# Mutating a minibinder against RidA

The target is the enamine deaminase RidA from Planctomycetota.

Target sequence: MAKKVQKKYTLKDLDKMSIDEAQKLPFAERDMLLDLVLADGRKVGGKQPARQVGLMCDWFEEDAARLQKIKAVKICCGGFIPIDSTGEVPTLDPKGQFKLVFENIKNAIKKAGTNMDRIVNALIFMKNIDYWGQMNDVYRKYIRCSPTRAAIGCQDLNKSYQIEVVNLFAYKVAK

Starting minibinder: MSRKKKLLRNYLLIVRSIREADPPSAEAVLEAVDREFRRLDKLLKEGKLPKRVIVKMEVKGVKIISDMNN

A model of the two together, with the target as the first chain:
Amino acid sequence: MAKKVQKKYTLKDLDKMSIDEAQKLPFAERDMLLDLVLADGRKVGGKQPARQVGLMCDWFEEDAARLQKIKAVKICCGGFIPIDSTGEVPTLDPKGQFKLVFENIKNAIKKAGTNMDRIVNALIFMKNIDYWGQMNDVYRKYIRCSPTRAAIGCQDLNKSYQIEVVNLFAYKVAK
Amino acid sequence: MSRKKKLLRNYLLIVRSIREADPPSAEAVLEAVDREFRRLDKLLKEGKLPKRVIVKMEVKGVKIISDMNN
């Protein structure tokens, strides 16, 4: 009978990991490595927010006790789309949609008891990646902490969305 | 963060992103991403990767931009 053994990764493993080695790992292990690098505690997400997110560091055993002292809480938010309070898309203008999505993120982050400076990553889908510069100009007015970020062009966004932000993680420091 | 860790971080985030989007062409897109990041890693090891890198890819209708300098 095979034991359930879960691979554990350390910061040392991360420091030595090549792209070629990472590509050979199961996706679940690549996700663990991503959580580890986001939790590395340097300028990932600005003011070392990664060290304050215990749940994001489940694979980070050497630092687990330190991270638990901070009592950081990972907040996973679903997709953010350019809808107003009625659930409708009020504009087809891409820049207007970018502003609306980031306002929706701001409102959700506030309701979760944290702020935009504690975002640790952002995954951005854009219908037309040629607007990346304009999106980035708007983004930087809302998100100053420089979280890990990727923007992916995807023509099949739902309805008339020019942008969707998913898998947004932020931390909240318990009192 | 070292440039090596930034490259790995961005690679891993892109892979997760494509899996979450689950486009019809996901397998082909992931293959292309794997190939491009192996190429970038080799350039980094050889001291030939420019200081400012923005990865831009388009594969079967999926477009990717990743800023490697954050």

All structures and binding effects described here come from computation rather than measurement.

## L30V

Were the binder to take on L30V, the predicted result would be a loss of binding. In the binder's second helix, L30 only grazes target F27. Valine packs against that ring, and binder L13 gains contact with target L123, so the contacts do not explain the loss. The starting design remains the baseline.

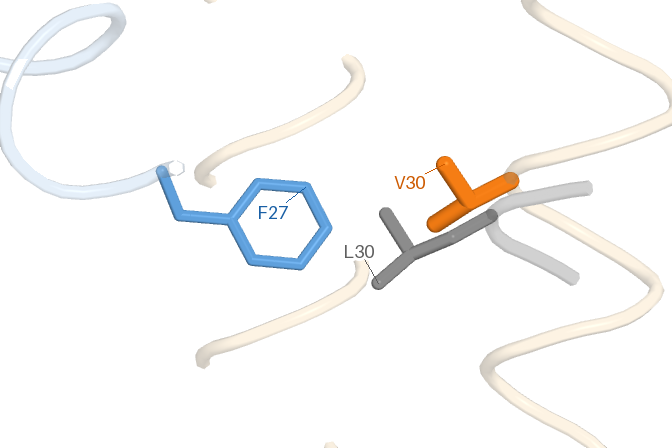
L30V beside target F27, with the old side chain gray, the new one orange and target residues blue. In every panel, a dashed line is a polar contact in that particular model; the text counts only contacts that most of the models share.

## L8D + L13V + R38W + I64T

The likely effect of L8D + L13V + R38W + I64T is that binding gets much weaker. In the baseline, binder L8 packs against target M17 and I19, L13 against target L34 and T148 through A150, and I64 against target I152. Binder R38 hydrogen-bonds to target Q23. The variant has no reliable modelled pose. Shrinking or polarizing several hydrophobic side chains may be responsible, but no single mutation can be blamed.

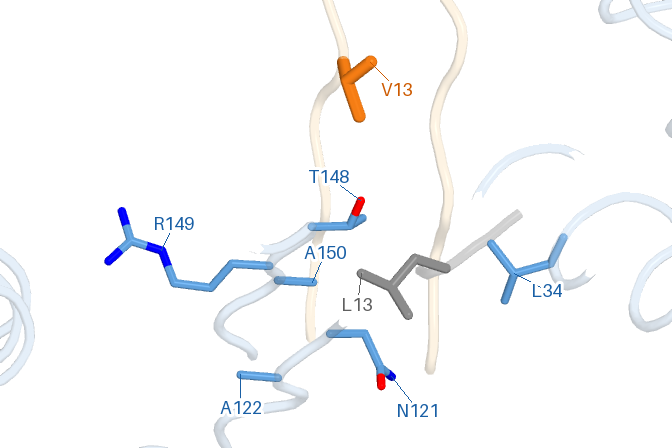
L13V laid onto the earlier pose, near target L34, T148, R149 and A150.

## I14A

For the I14A variant, the predicted strength of binding shrinks. I14, in the binder's first helix, only brushes target A150. Alanine keeps no steady contact, and the binder adopts a different pose. The larger side chain may help position the helix despite its light contact.

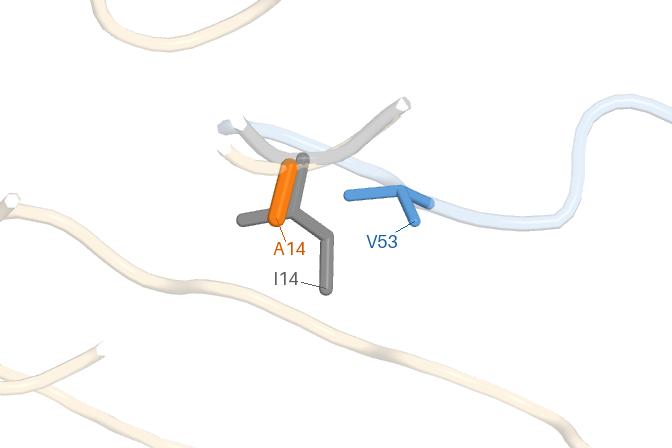
I14A with target V53, the old binder laid onto the new pose.

## K5H

The binder carrying K5H is expected to bind less well than the baseline. K5, early in the first helix, forms salt bridges with target D15 and D40. Histidine packs against and hydrogen-bonds to D15, but the salt bridges disappear, as does binder K4's hydrogen bond to the target M17 backbone. Shorter and mostly neutral, histidine probably suits this acidic patch less well.

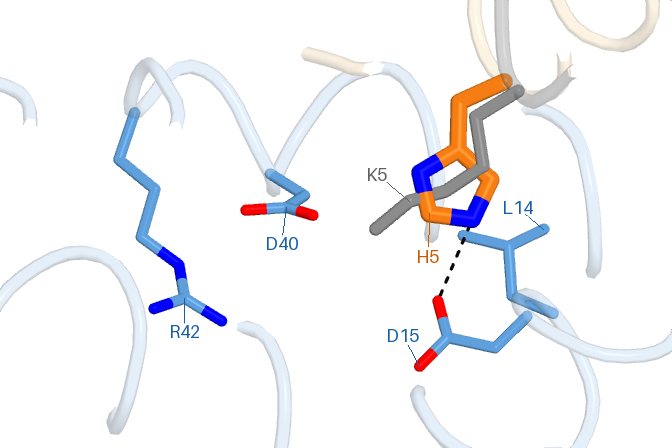
K5H near target D15 and D40.

## M57F

With M57F, the predicted result is an improvement in binding. M57, on the binder's first strand, has no steady target contact, whereas phenylalanine packs against target W59. Contact between aromatic rings may help, although the whole pose changes too. This design becomes the baseline.

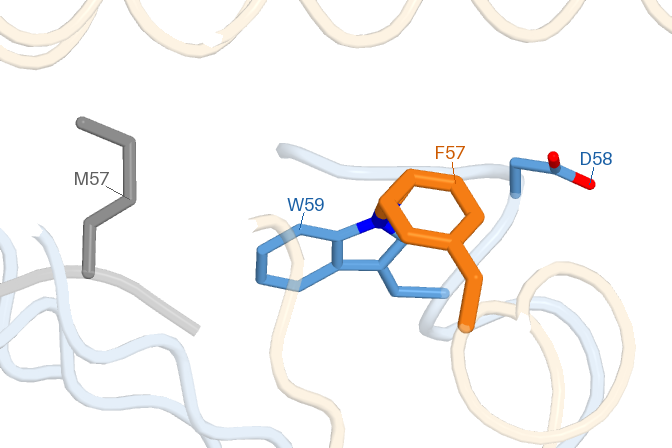
M57F near target D58 and W59, the old binder laid onto the new pose.

## K60E

K60E likely leaves binding neither stronger nor weaker. Neither side chain at this binder loop position holds a target contact, which may be why the charge reversal is tolerated. The pose shifts: binder R38 and I65 gain packing against target D20 and W132, respectively, while binder P24 leaves target E164. The mutation is not kept.

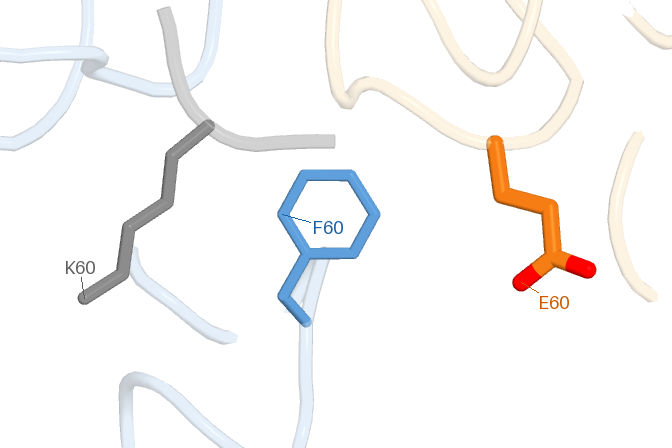
K60E with target F60, the old binder laid onto the new pose.

## V29I

Predicted binding strength falls for the V29I variant. V29, in the binder's second helix, packs against target F125. Isoleucine meets target I152 instead, in a different pose. Both partners are hydrophobic, so the cost may lie in accommodating the extra carbon.

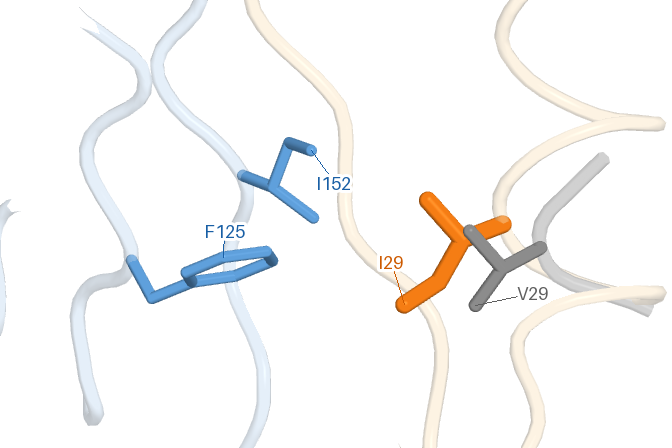
V29I near target F125 and I152, the old binder laid onto the new pose.

## K63F

Carrying K63F, the binder is predicted to fall far short of the baseline. K63, on the second strand, makes only glancing contact with target R149 in the current pose. With phenylalanine, no dependable pose emerges. A rigid ring may fit poorly where a flexible, charged chain sits, but so light a contact cannot establish the cause.

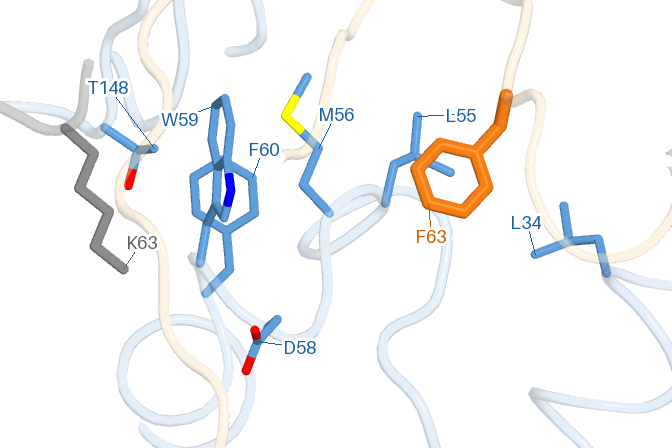
K63F laid onto the earlier pose, near target L55, M56, W59 and F60.

## A32L

Introducing A32L would bring a large predicted loss of binding. A32, in the binder's second helix, packs against target F125 and C154. Leucine keeps C154 but trades F125 for D156, and the pose shifts. Despite gains elsewhere, binder P24 loses target I81 and E164, and binder S25 loses its backbone hydrogen bond to E164. The added bulk plausibly pries this loop away.

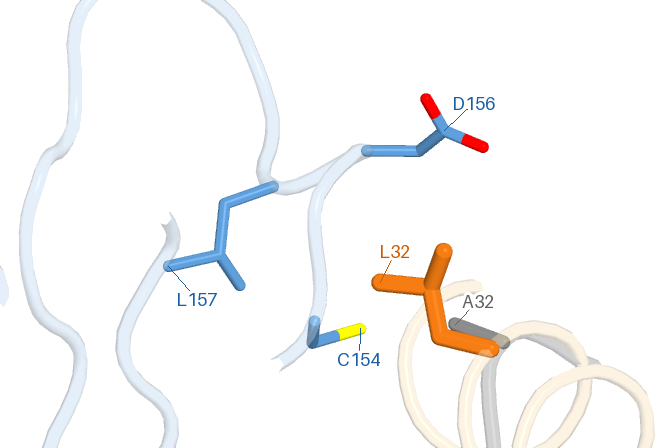
A32L near target C154, D156 and L157, the old binder laid onto the new pose.

## L7A + R19K + S25N + D67A

The expected effect of L7A + R19K + S25N + D67A is much weaker binding. In a different pose, binder A7 barely reaches target I19, which leucine packs against. Binder K19 keeps target F27 but lacks arginine's salt bridge to target D31, and binder N25 lacks serine's hydrogen bonds to target E164. Binder position 67 has no steady contact either way. Any of these losses could contribute.

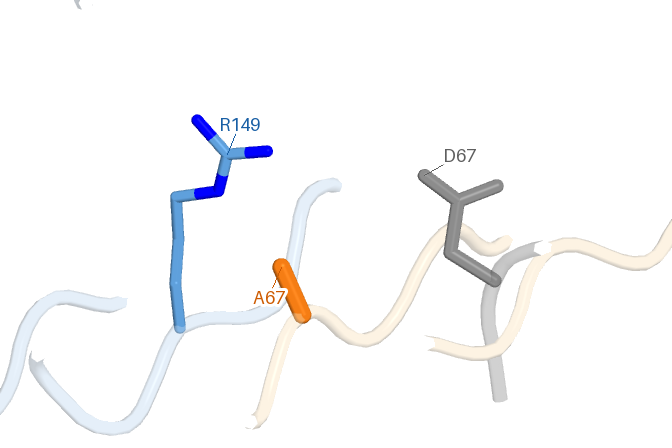
D67A with target R149, the old binder laid onto the new pose.

## K6Y + A21S + R38Q + D67I

For K6Y + A21S + R38Q + D67I, predicted binding strength holds about level. Binder S21 turns a faint contact into a hydrogen bond with target N167, and binder Q38 preserves arginine's packing and hydrogen bond with target Q23. Binder positions 6 and 67 stay without steady contacts. As the pose shifts, binder R35 loses its hydrogen bond to the target G153 backbone. Gains and losses may cancel, and the baseline stands.

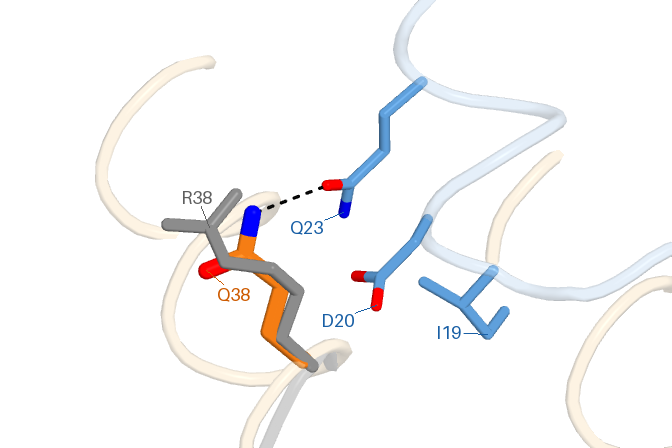
R38Q near target I19, D20 and Q23.

## K6Y + L13W + V15D + G61M

The binder with K6Y + L13W + V15D + G61M underperforms the baseline in predicted binding. The pose changes, and binder Y6 gains contact with target W59. Binder W13 packs against target M56, N121 and F169 in place of leucine's L34 and L55. Binder D15 swaps valine's packing on target F27 for a salt bridge with target R30, while binder M61 loses glycine's faint contacts with target P147 and R149. The new contacts apparently do not repay the old ones.

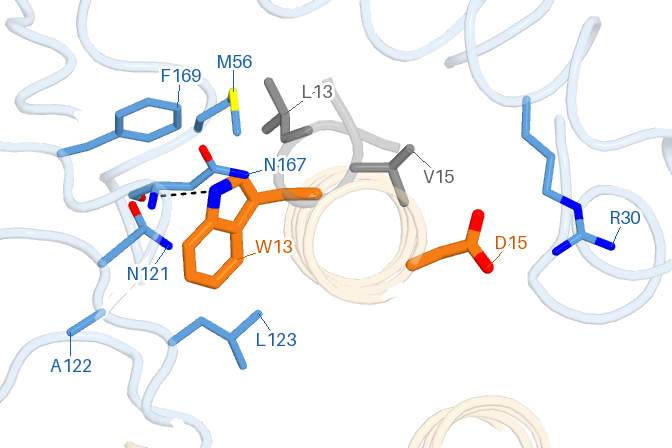
L13W and V15D near target R30, M56, N121 and F169.

## Y11W

Were the binder to take on Y11W, predicted binding would drop sharply. Y11, in the first helix, packs against target I19 and Q23 and hydrogen-bonds to target R30. Tryptophan extends the packing to target A22 and R30 but loses that bond. The pose shifts, and although binder K4 and R38 gain contacts, binder L8, V15 and R16 lose contacts with target M17, F27 and D31, respectively. Tyrosine's size and hydroxyl both seem to suit this site.

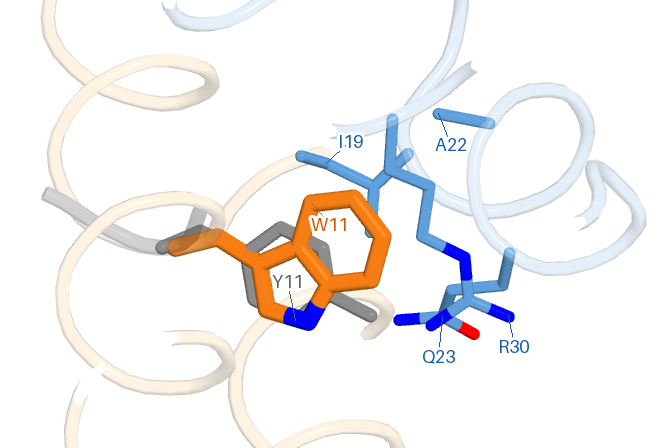
Y11W among target I19, A22, Q23 and R30.

## S66M

The likely effect of S66M is that binding gets stronger. S66, on the binder's second strand, has no steady contact, while the longer methionine just reaches target R149 and A150. Such light contact explains little, so the accompanying change of pose may matter more. This design becomes the baseline, carrying M57F + S66M.

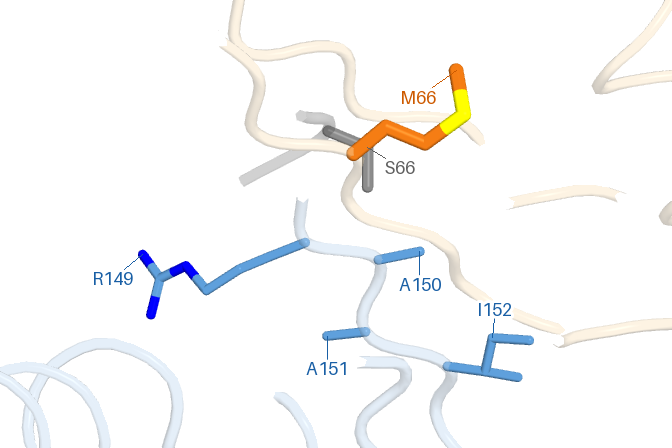
S66M beside target R149 through I152.

## R38Y

For the R38Y variant, computed binding weakens. In the binder's second helix, R38 packs against target D20 and hydrogen-bonds to target Q23. Tyrosine retains only the packing, although binder L8 gains target I19 and binder S17 gains a backbone hydrogen bond to target N167. The Q23 bond may be what matters, since the earlier design containing R38Q keeps it and holds level.

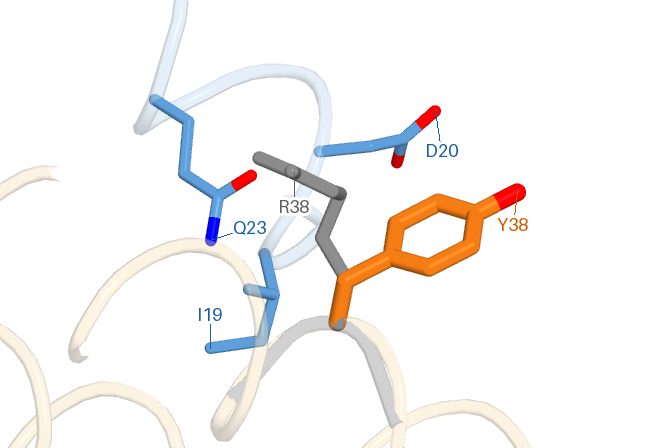
R38Y near target I19, D20 and Q23.

## K4Q + S25K + I64V + N69S

Carrying K4Q + S25K + I64V + N69S, the binder is predicted to outperform the baseline. Binder position 4 moves its hydrogen bond from the backbone of target K16 to that of M17. Binder position 25 has no steady contact before or after, 64 still skims target A151 and I152, and 69 still skims target S146. Elsewhere, binder L13 gains packing against target T148, and binder S17 a backbone hydrogen bond to target N167. No mutation can be credited alone, and all enter the new baseline.

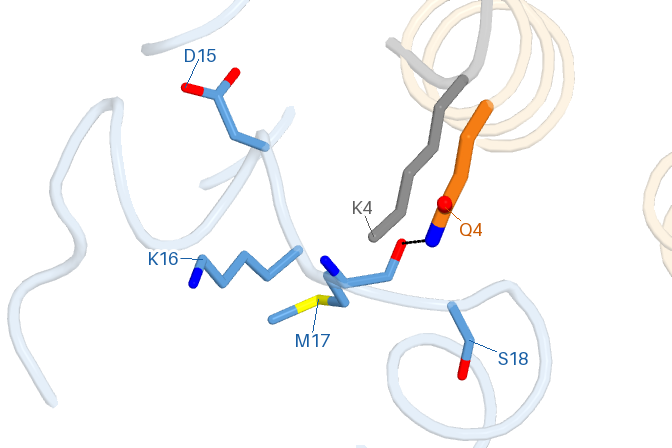
K4Q beside target D15 through S18.

## D41E

With D41E, the predicted result is essentially no change in binding. D41, in the binder's second helix, packs against target I19. The longer glutamate also reaches target S18 and hydrogen-bonds to the I19 backbone, while binder L8 gains contact with I19. These additions bring no evident benefit, and the mutation is not kept.

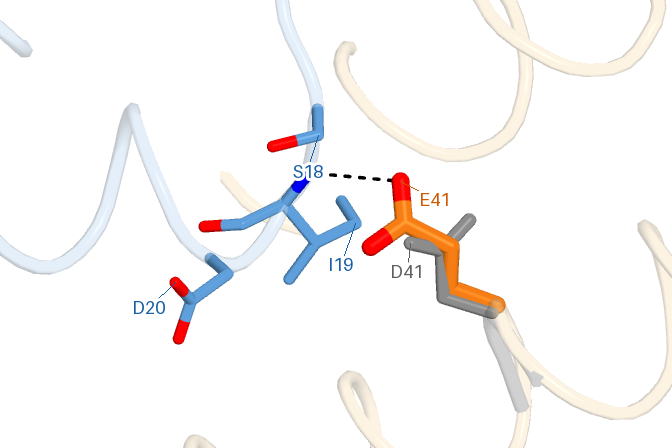
D41E near target S18, I19 and D20.

## The resulting design

The best design carries K4Q + S25K + M57F + I64V + S66M + N69S. It is predicted to bind far better than the starting design, with a confidently modelled interface.

Final sequence: MSRQKKLLRNYLLIVRSIREADPPKAEAVLEAVDREFRRLDKLLKEGKLPKRVIVKFEVKGVKVIMDMSN

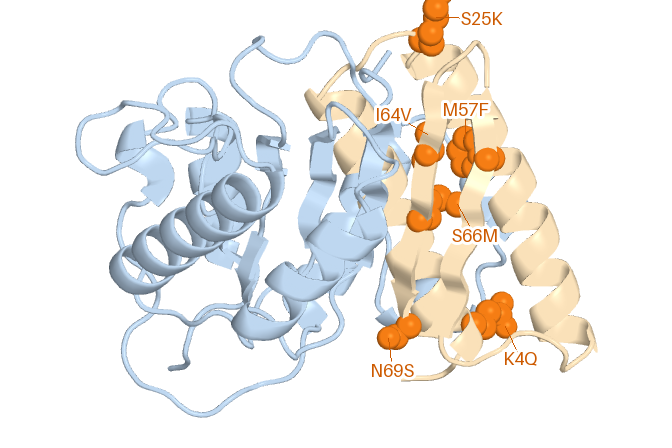
The final complex, with the target pale blue, the binder pale orange and side chains that differ from the start as orange spheres.

## What the predictions favor against RidA

The binder's first helix carries much of the interface. The predictions favor hydrophobic side chains at binder L7, L8, L12, L13, I14 and V15, covering target M17, I19, F27, L34, T148 and A150. They also favor tyrosine at binder position 11 for target R30, and positive charges at binder K5, R16 and R19 facing target D15, D40, D35 and D31. In the second helix, position 38 appears to need a hydrogen-bonding partner for target Q23.

In the final model, binder K63, I65 and D67 pair their backbones with target G153, A151 and R149. Hydrophobic I65 covers target I129 and W132, and acidic D67 forms a salt bridge with R149. Binder F57 and M66 each improve predicted binding, but neither is a prominent final contact, so they may act through the pose.

The predictions argue most strongly against Y11W, A32L and K63F, and also against L30V, I14A, K5H, V29I and R38Y. Extra contacts alone are a poor guide, especially when they displace a salt bridge or a well-placed hydrogen bond.